The surface that this nanobody covered lay at the C-terminal end of its target, thioredoxin domain-containing protein 17 from a mollusc. It took in a loop carrying lysines and a proline, a helix with leucine and methionine exposed beside acidic residues, and a tail ending in aspartates.

Here is the target: MLTLLQVEISFELTMVIELHVEGYEAYKKAEKENEDKKVFVLFCGSKDSSGKSWCPDCVAAEPVVLKNLAHLPEDAVFIHCNVGDRPFWKDQKNLFRTDLSLKLKAVPTLMCVGKPQKLVEEQLMEDDLIQMMFSDD

And here is the starting nanobody: QVQLVESGGGLVQAGGSLRLSCTASGRIDEEYSSAWFRQAPGKEREFLATVRYEDGREYYMDSVKGRFTISRDKGKNTVYLQMDSLKPEDTAVYYCTAYFKGETLIIYWGQGTQVTVSS

Computed backbone of the complex, before any changes:
């Protein structure tokens, strides 16, 4: 009978639930379904015919935000929200801009739902600012 | 319009301690939270710890948790970083910040103070 070596190799990251939504209605549905949880959301311009977001800052920011998801609080939900195409976003009456709980002024924007704190645009290139944002919930 | 001055850096042997101070001045009539960052030569800047204005809640990254303690004296507009059990890999320029939360995050940075930990 072989004696098993006790090996302490098991480390599993607590996997953050990632949701991908397109447009305001899908976003509000996901927001409501997760209202009991700590929710962080990255708002980006939607993909165009190139297969990438029409927003260059969003293309640059997304991989930086995604590589830092391991720093989210335990049991957090992360939402990727594409807000719409460029003409939709530039319309100052779009619901992402006018919803009093969002009041978005720029994409990309990272925020914690229910809190006023936002990281916008170039701030989302900084790993350490994203990590600070995730810690100051 | 907010100016931050760090002090307390220097040379210390491994296992030693240092206390960094960060004093804010200028237009600081708004509530602000404070955080410490560091940057070692050739490495990217690293977030270390924060203390929230609203409730004084502290948060620490795993790399310093248990060894570093952030604290705040609101009467002196000063934030401290007590660093214990220092290791050579803690050698870096340490930066304090004051950050204001709102529709856009606004961050003010100190000039940095050098901490060198010899083996």
């Amino acid at each position: 009978m072989l004696t098993l070596l006790q090996v302490e190799i098991s480390f599993e990251l607590t996997m953050v639930i990632e949701l991908h939504v397109e447009g305001y209605e899908a976003y509000k549905k996901a927001e409501k379904e997760n209202e009991d949880k700590k929710v962080f959301v990255l708002f980006c311009g939607s993909k165009d015919s190139s297969g990438k977001s029409w927003c260059p800052d969003c293309v640059a920011a997304e991989p930086v935000v995604l590589k830092n998801l391991a720093h989210l609080p335990e049991d957090a939900v992360f939402i990727h929200c594409n807000v719409g195409d460029r003409p939709f976003w530039k319309d100052q009456k779009n619901l992402f801009r006018t919803d009093l709980s969002l009041k978005l002024k720029a994409v990309p924007t990272l925020m914690c739902v229910g809190k006023p704190q936002k990281l916008v645009e170039e701030q989302l290139m900084e790993d350490d600012l994203i990590q600070m944002m995730f810690s100051d919930d | 319009q907010v100016q931050l001055v760090e002090s307390g850096g220097g040379l210390v042997q491994a296992g030693g301690s240092l206390r960094l101070s960060c004093t804010a001045s200028g237009r600081i009539d708004e509530e602000y939270s404070s955080a410490w960052f560091r940057q070692a030569p050739g490495k990217e800047r690293e977030f270390l710890a924060t203390v929230r204005y609203e409730d004084g809640r502290e948060y620490y990254m795993d790399s310093v948790k248990g060894r570093f303690t952030i604290s705040r004296d609101k009467g002196k507009n000063t934030v401290y970083l007590q660093m214990d059990s220092l290791k050579p890999e803690d050698t870096a320029v340490y930066y304090c910040t004051a950050y204001f939360k709102g529709e856009t995050l606004i961050i003010y940075w100190g000039q940095g103070t050098q901490v060198t930990v010899s083996s």

Every structure and binding outcome I describe was predicted by computer, and none was measured. Residues are numbered sequentially along each chain, without an antibody numbering scheme.

At the start, the nanobody's framework residues Phe37 and Phe47 lay against the target helix around Met132, and its Arg45 paired with the target's Glu126 and Asp128. CDR2 met the acidic tail, while CDR3 ran along the target loop around Lys118. Each design was made from the best one so far, which I call the working design.

## Design 1: Arg57Asp/Glu103Gln

Arg57Asp/Glu103Gln was predicted to bind worse than the starting nanobody. Arg57 in CDR2 had formed a salt bridge with the target's Asp137, and aspartate found no lasting partner. In CDR3, Gln103 traded a salt bridge to the target's Lys105 for a backbone hydrogen bond with Lys118. The binder's Ser33 also gained a hydrogen bond to the target's Asp136. This design alone could not apportion the blame, and it was set aside.

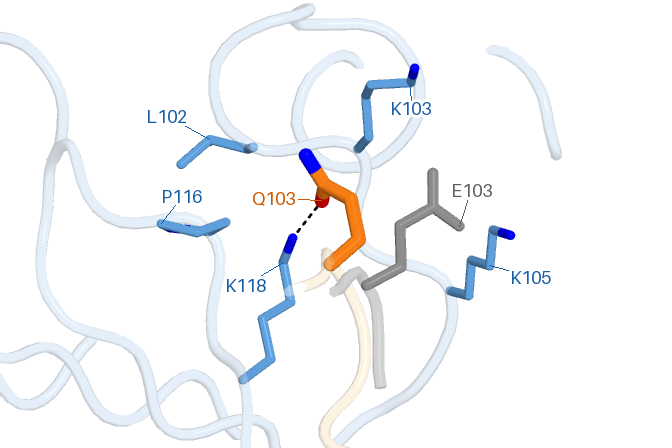
Glu103Gln is shown with the old side chain in gray, the new one in orange, and target residues, including Lys105 and Lys118, in blue. Dashes in these pictures mark polar contacts in a single prediction; only those that persist from model to model count as bonds in the text.

## Design 2: Glu103Pro/Leu105Ile

Glu103Pro/Leu105Ile, both in CDR3, came out behind in the prediction. Proline lost the salt bridge and only grazed the target's Pro116 and Lys118. Isoleucine kept leucine's backbone pairing with Lys118 and rested against the target's Gln117 through Leu119, but lost a hydrogen bond to Gln123. Both new residues restrict the backbone, which may have suited this loop poorly. Neither was kept.

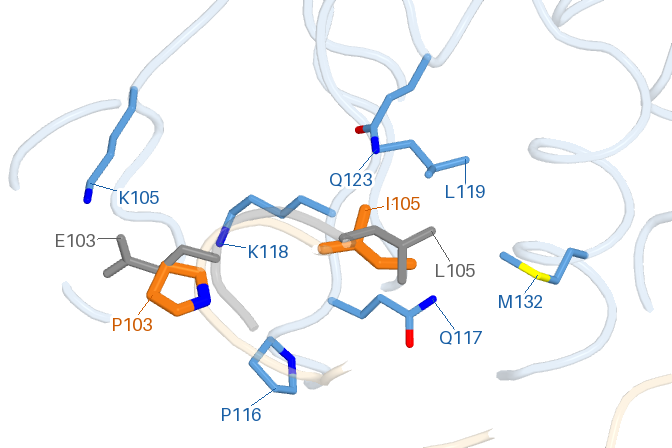
Glu103Pro/Leu105Ile appears beside target residues including Lys105, Lys118, Leu119 and Gln123.

## Design 3: Glu103Arg/Leu105Val

For Glu103Arg/Leu105Val, the predicted effect was strongly negative. The nanobody could no longer be placed reliably, so there were no new contacts to read. Arginine might have been repelled by the target's Lys105, and valine might have fallen short of Leu119, but the two effects could not be separated. The starting nanobody remained the working design.

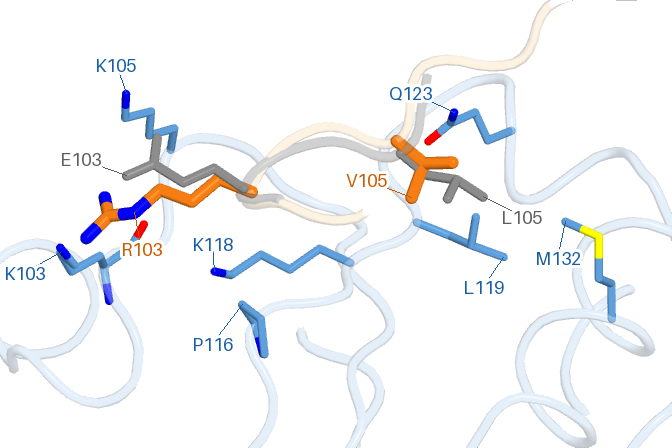
Glu103Arg/Leu105Val is laid onto the earlier design's pose, near the target's Lys105, Lys118 and Leu119.

## Design 4: Ser33Asn

Ser33Asn, in CDR1, left predicted binding about the same. Serine had only brushed the target's Asp136, whereas the longer asparagine hydrogen-bonded to it. Meanwhile, the binder's Arg45, Arg52 and Lys101 lost contacts with the target's Glu126, Asp136 and Gln117, respectively. Gain and losses may have cancelled, and the working design stayed as it was.

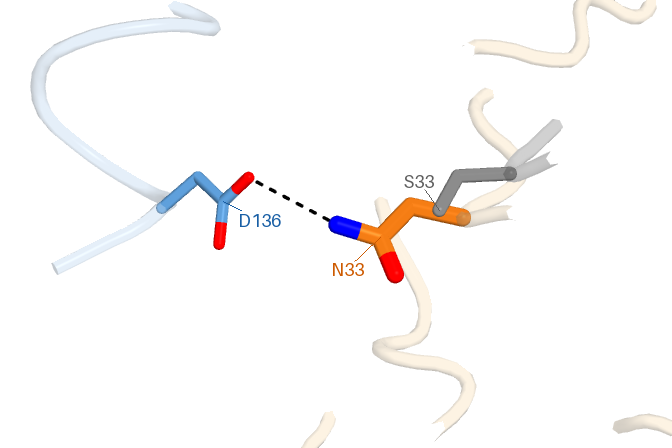
Ser33Asn is shown next to the target's Asp136.

## Design 5: Arg57Asp

Arg57Asp on its own was expected to reduce affinity. The salt bridge to the target's Asp137 disappeared again. Although the binder's Ser33 gained a hydrogen bond to the tail, its Arg52 left the target's Asp136, and CDR3 lost bonds to the target's Lys105 and Lys118. A plausible reading is that a negative charge was unwelcome beside such an acidic tail. The mutation was dropped.

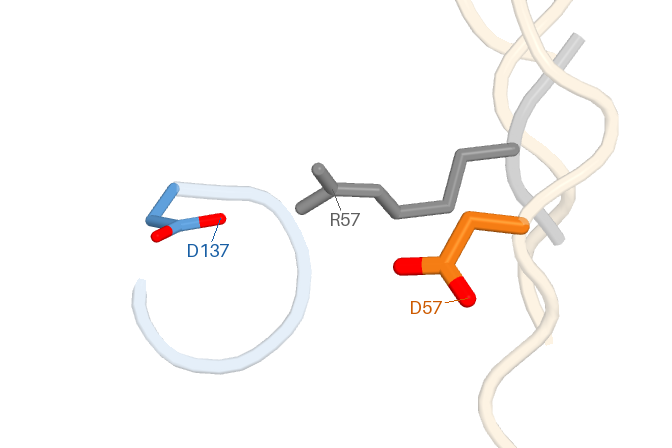
Arg57Asp is drawn with the target's Asp137.

## Design 6: Glu103Tyr

Glu103Tyr was predicted to impair binding severely. Where glutamate had paired with the target's Lys105, tyrosine gave no trustworthy model of the complex. This time position 103 alone was responsible, perhaps through the lost charge, the bulky ring or both. Glutamate stayed.

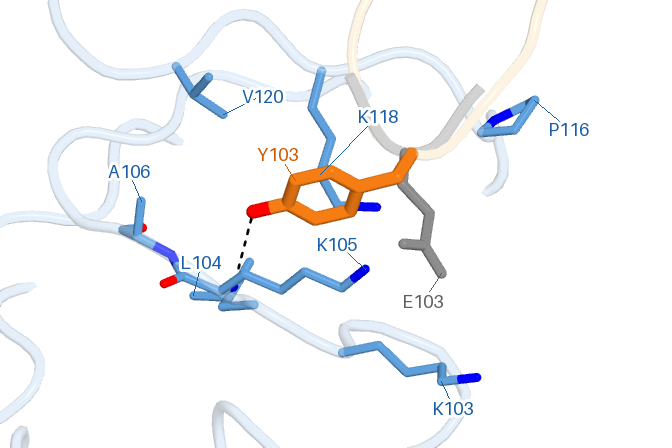
Glu103Tyr appears among target residues including Lys103, Lys105, Pro116 and Lys118.

## Design 7: Ile107Arg

Ile107Arg, in CDR3, came out far behind in the prediction. Isoleucine had rested on the target's Leu129, and with arginine the binding geometry became uncertain. A long, charged side chain was probably a poor match for that hydrophobic spot, since burying a charge is costly. The working design was unchanged.

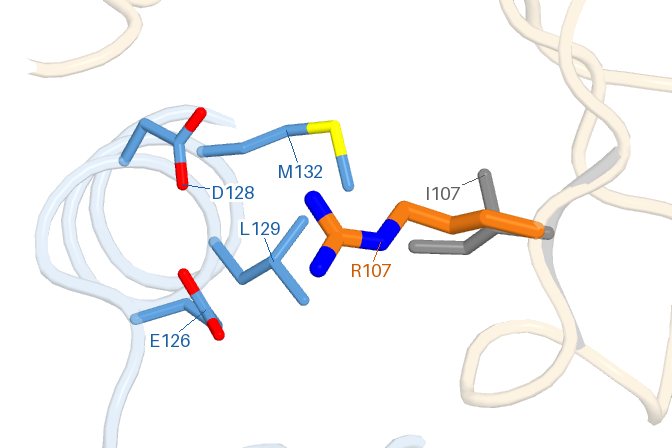
Ile107Arg is overlaid on the earlier design's pose, with the target's Glu126, Asp128, Leu129 and Met132.

## Design 8: Thr104Val

With Thr104Val, the nanobody was predicted to bind worse. This CDR3 threonine had made only glancing contact with the target's Lys118, Val120 and Gln123, and valine made none that persisted. The binder's Arg57 also lost its salt bridge to the tail. Replacing a hydroxyl with a methyl may have shifted the loop, though the local contacts explained little. Valine was not adopted.

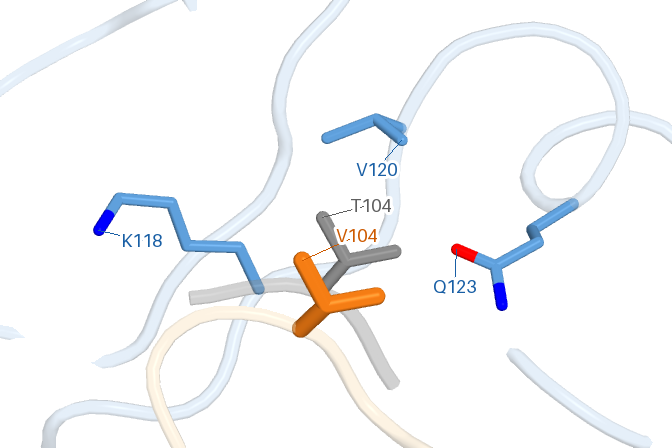
Thr104Val is shown with the target's Lys118, Val120 and Gln123.

## Design 9: Gly102Met

Gly102Met, also in CDR3, came out roughly level in the prediction. Glycine had skimmed the target loop, while methionine formed a backbone hydrogen bond with Gln117 there. The binder's Met61 gained contact with the target's Gln131, but its Arg52 left Asp136 and its Glu103 lost the bridge to Lys105. That suggested the bridge alone did not explain the sensitivity of position 103. The starting nanobody was retained.

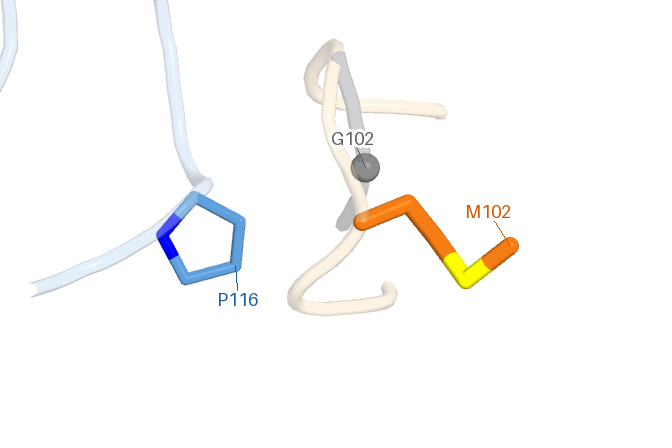
Gly102Met is drawn beside the target's Pro116.

## Design 10: Ser33Asn/Tyr59Phe

Ser33Asn/Tyr59Phe was expected to enhance affinity greatly, and it became the working design. Asn33 touched the target's Asp136 only lightly, as serine had, and Phe59 in CDR2 sat on the target's Ser135, as tyrosine had. The binder's Arg52 and Tyr99 actually lost their contacts with Asp136, so the contacts did not account for the gain.

Because Ser33Asn alone had been neutral, the result pointed to Tyr59Phe, either by itself or together with Asn33. Removing the hydroxyl may have made the ring easier to bury.

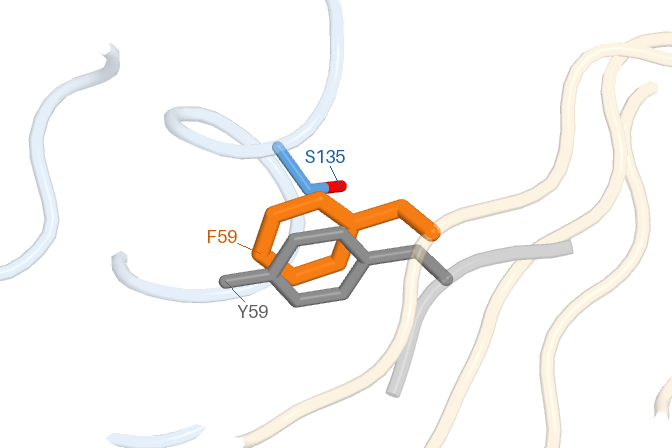
Tyr59Phe is shown against the target's Ser135.

## Design 11: Tyr99Phe

Tyr99Phe, in CDR3, was predicted to improve binding and was carried forward. In the working design, tyrosine had leaned on the target's Gln117 and hydrogen-bonded to the backbone of Lys118. Phenylalanine lay against both Gln117 and Met132, and bonded to Gln117 through its own backbone. The binder's Asn33 gained a hydrogen bond to the target's Asp136, and its Lys101 settled against Pro116. The plain ring probably fitted better between the target's loop and helix.

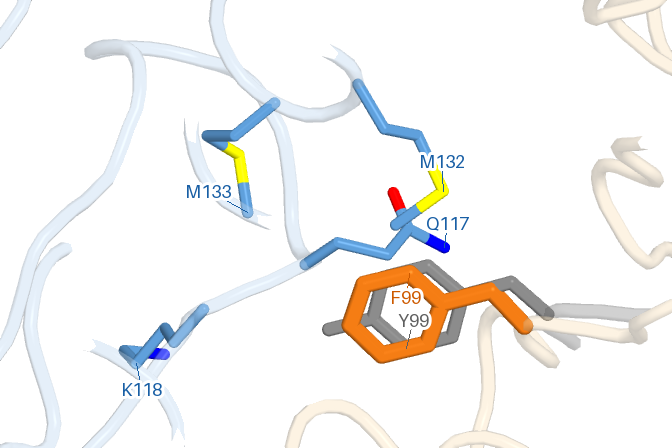
Tyr99Phe appears with the target's Gln117, Lys118, Met132 and Met133.

## Design 12: Ile107Met

Ile107Met was predicted to bind far worse. Methionine kept the contact with the target's Leu129 and even reached Met132, but the binder's Asn33, Phe99 and Lys101 each lost a contact they had just gained. Taken with the arginine result, this suggested that the position needed isoleucine's compact, branched shape, and that being hydrophobic was not enough. Isoleucine stayed.

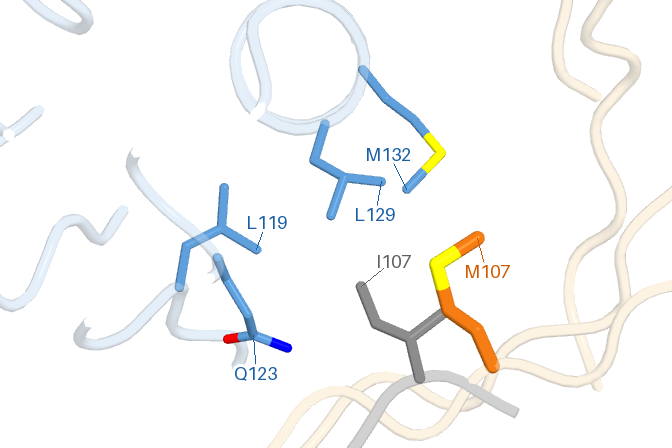
Ile107Met is drawn with the target's Leu119, Gln123, Leu129 and Met132.

## Design 13: Ala35Tyr/Thr50Val

Ala35Tyr/Thr50Val was expected to reduce affinity sharply. Ala35 in CDR1 had sat against the target's Met132, and Thr50 in CDR2 had just reached Ser135. The variant had no dependable placement on the target. A tyrosine crowding Met132 seemed a likely cause, but neither mutation was tried alone. Both were discarded.

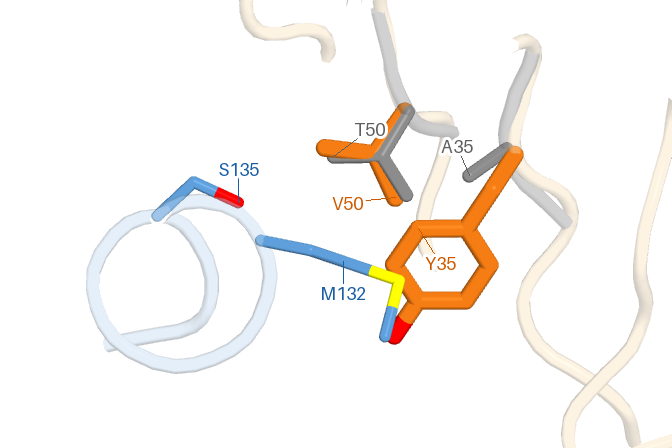
Ala35Tyr/Thr50Val is superimposed on the earlier design's pose, beside the target's Met132 and Ser135.

## Design 14: Glu31Pro

Glu31Pro, in CDR1, came out ahead in the prediction and joined the working design. Neither glutamate nor proline held a contact with the target. Next door, however, the binder's Tyr32 now lay against the target's Pro116 and Asp136 and hydrogen-bonded to the latter. In exchange, Asn33 lost its bond to Asp136, and Phe99 lost its bond to Gln117 and its contact with Met132. Proline may have acted indirectly, by shaping CDR1 or by removing a negative charge near the acidic tail.

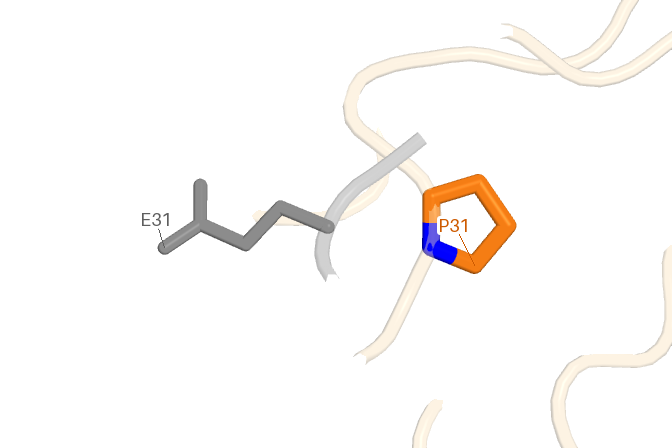
Glu31Pro is shown with no target residue close enough to be drawn.

## Design 15: Arg57Thr/Thr104Glu

For Arg57Thr/Thr104Glu, the predicted effect was about neutral. Threonine gave up arginine's salt bridge to the target's Asp137 and its hydrogen bond to the backbone of Ser135. Binder position 104 had no stable contact before or after. Unless Glu104 compensated, the bridge was dispensable here, which fitted the idea that aspartate at position 57 had suffered from its charge. Neither mutation was kept.

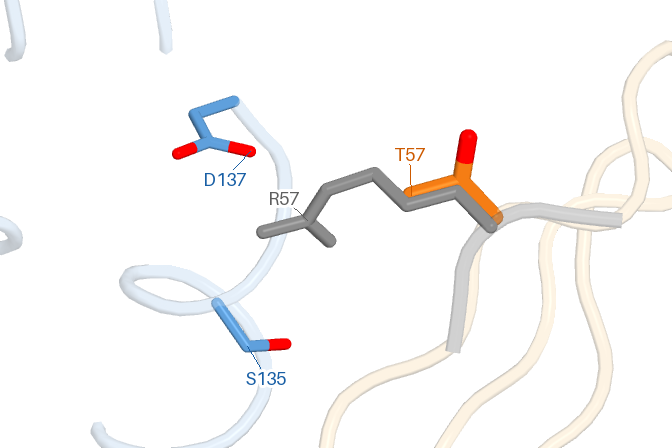
Arg57Thr is drawn with the target's Ser135 and Asp137.

## The nanobody and its target

The best design overall carried Glu31Pro/Ser33Asn/Tyr59Phe/Tyr99Phe. It was predicted to bind far better than the starting nanobody, and its interface was modelled with confidence.

Here is its sequence: QVQLVESGGGLVQAGGSLRLSCTASGRIDEPYNSAWFRQAPGKEREFLATVRYEDGREFYMDSVKGRFTISRDKGKNTVYLQMDSLKPEDTAVYYCTAFFKGETLIIYWGQGTQVTVSS

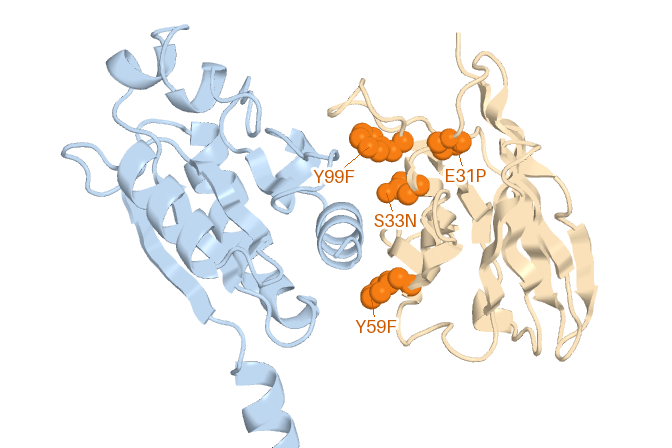
The whole final complex is shown with the target in pale blue, the binder in pale orange, and the side chains that differ from the start as orange spheres.

So what did this target want from a binder? The predictions favored a hydrophobic cover for its Leu129 and Met132, supplied by the binder's Phe37, Phe47, Ile107 and Trp109, with Arg45 meeting the neighbouring acidic residues. Of these, only position 107 was varied, and isoleucine was strongly preferred to the longer arginine and methionine.

Around that core, they favored phenylalanine over tyrosine at binder position 99, against the target's Pro116 and Gln117, and, in the company of Asn33, at position 59, against Ser135. They also favored proline at position 31, with the binder's Tyr32 reaching the target's Pro116 and Asp136. In CDR3, Glu103 was best retained, and Leu105 remained against the target loop, though it was never varied alone.

The changes to avoid, as far as predicted binding went, were aspartate at position 57 facing the acidic tail, valine at 104, tyrosine at 35 paired with valine at 50, and any of the tested replacements for Glu103 or Ile107.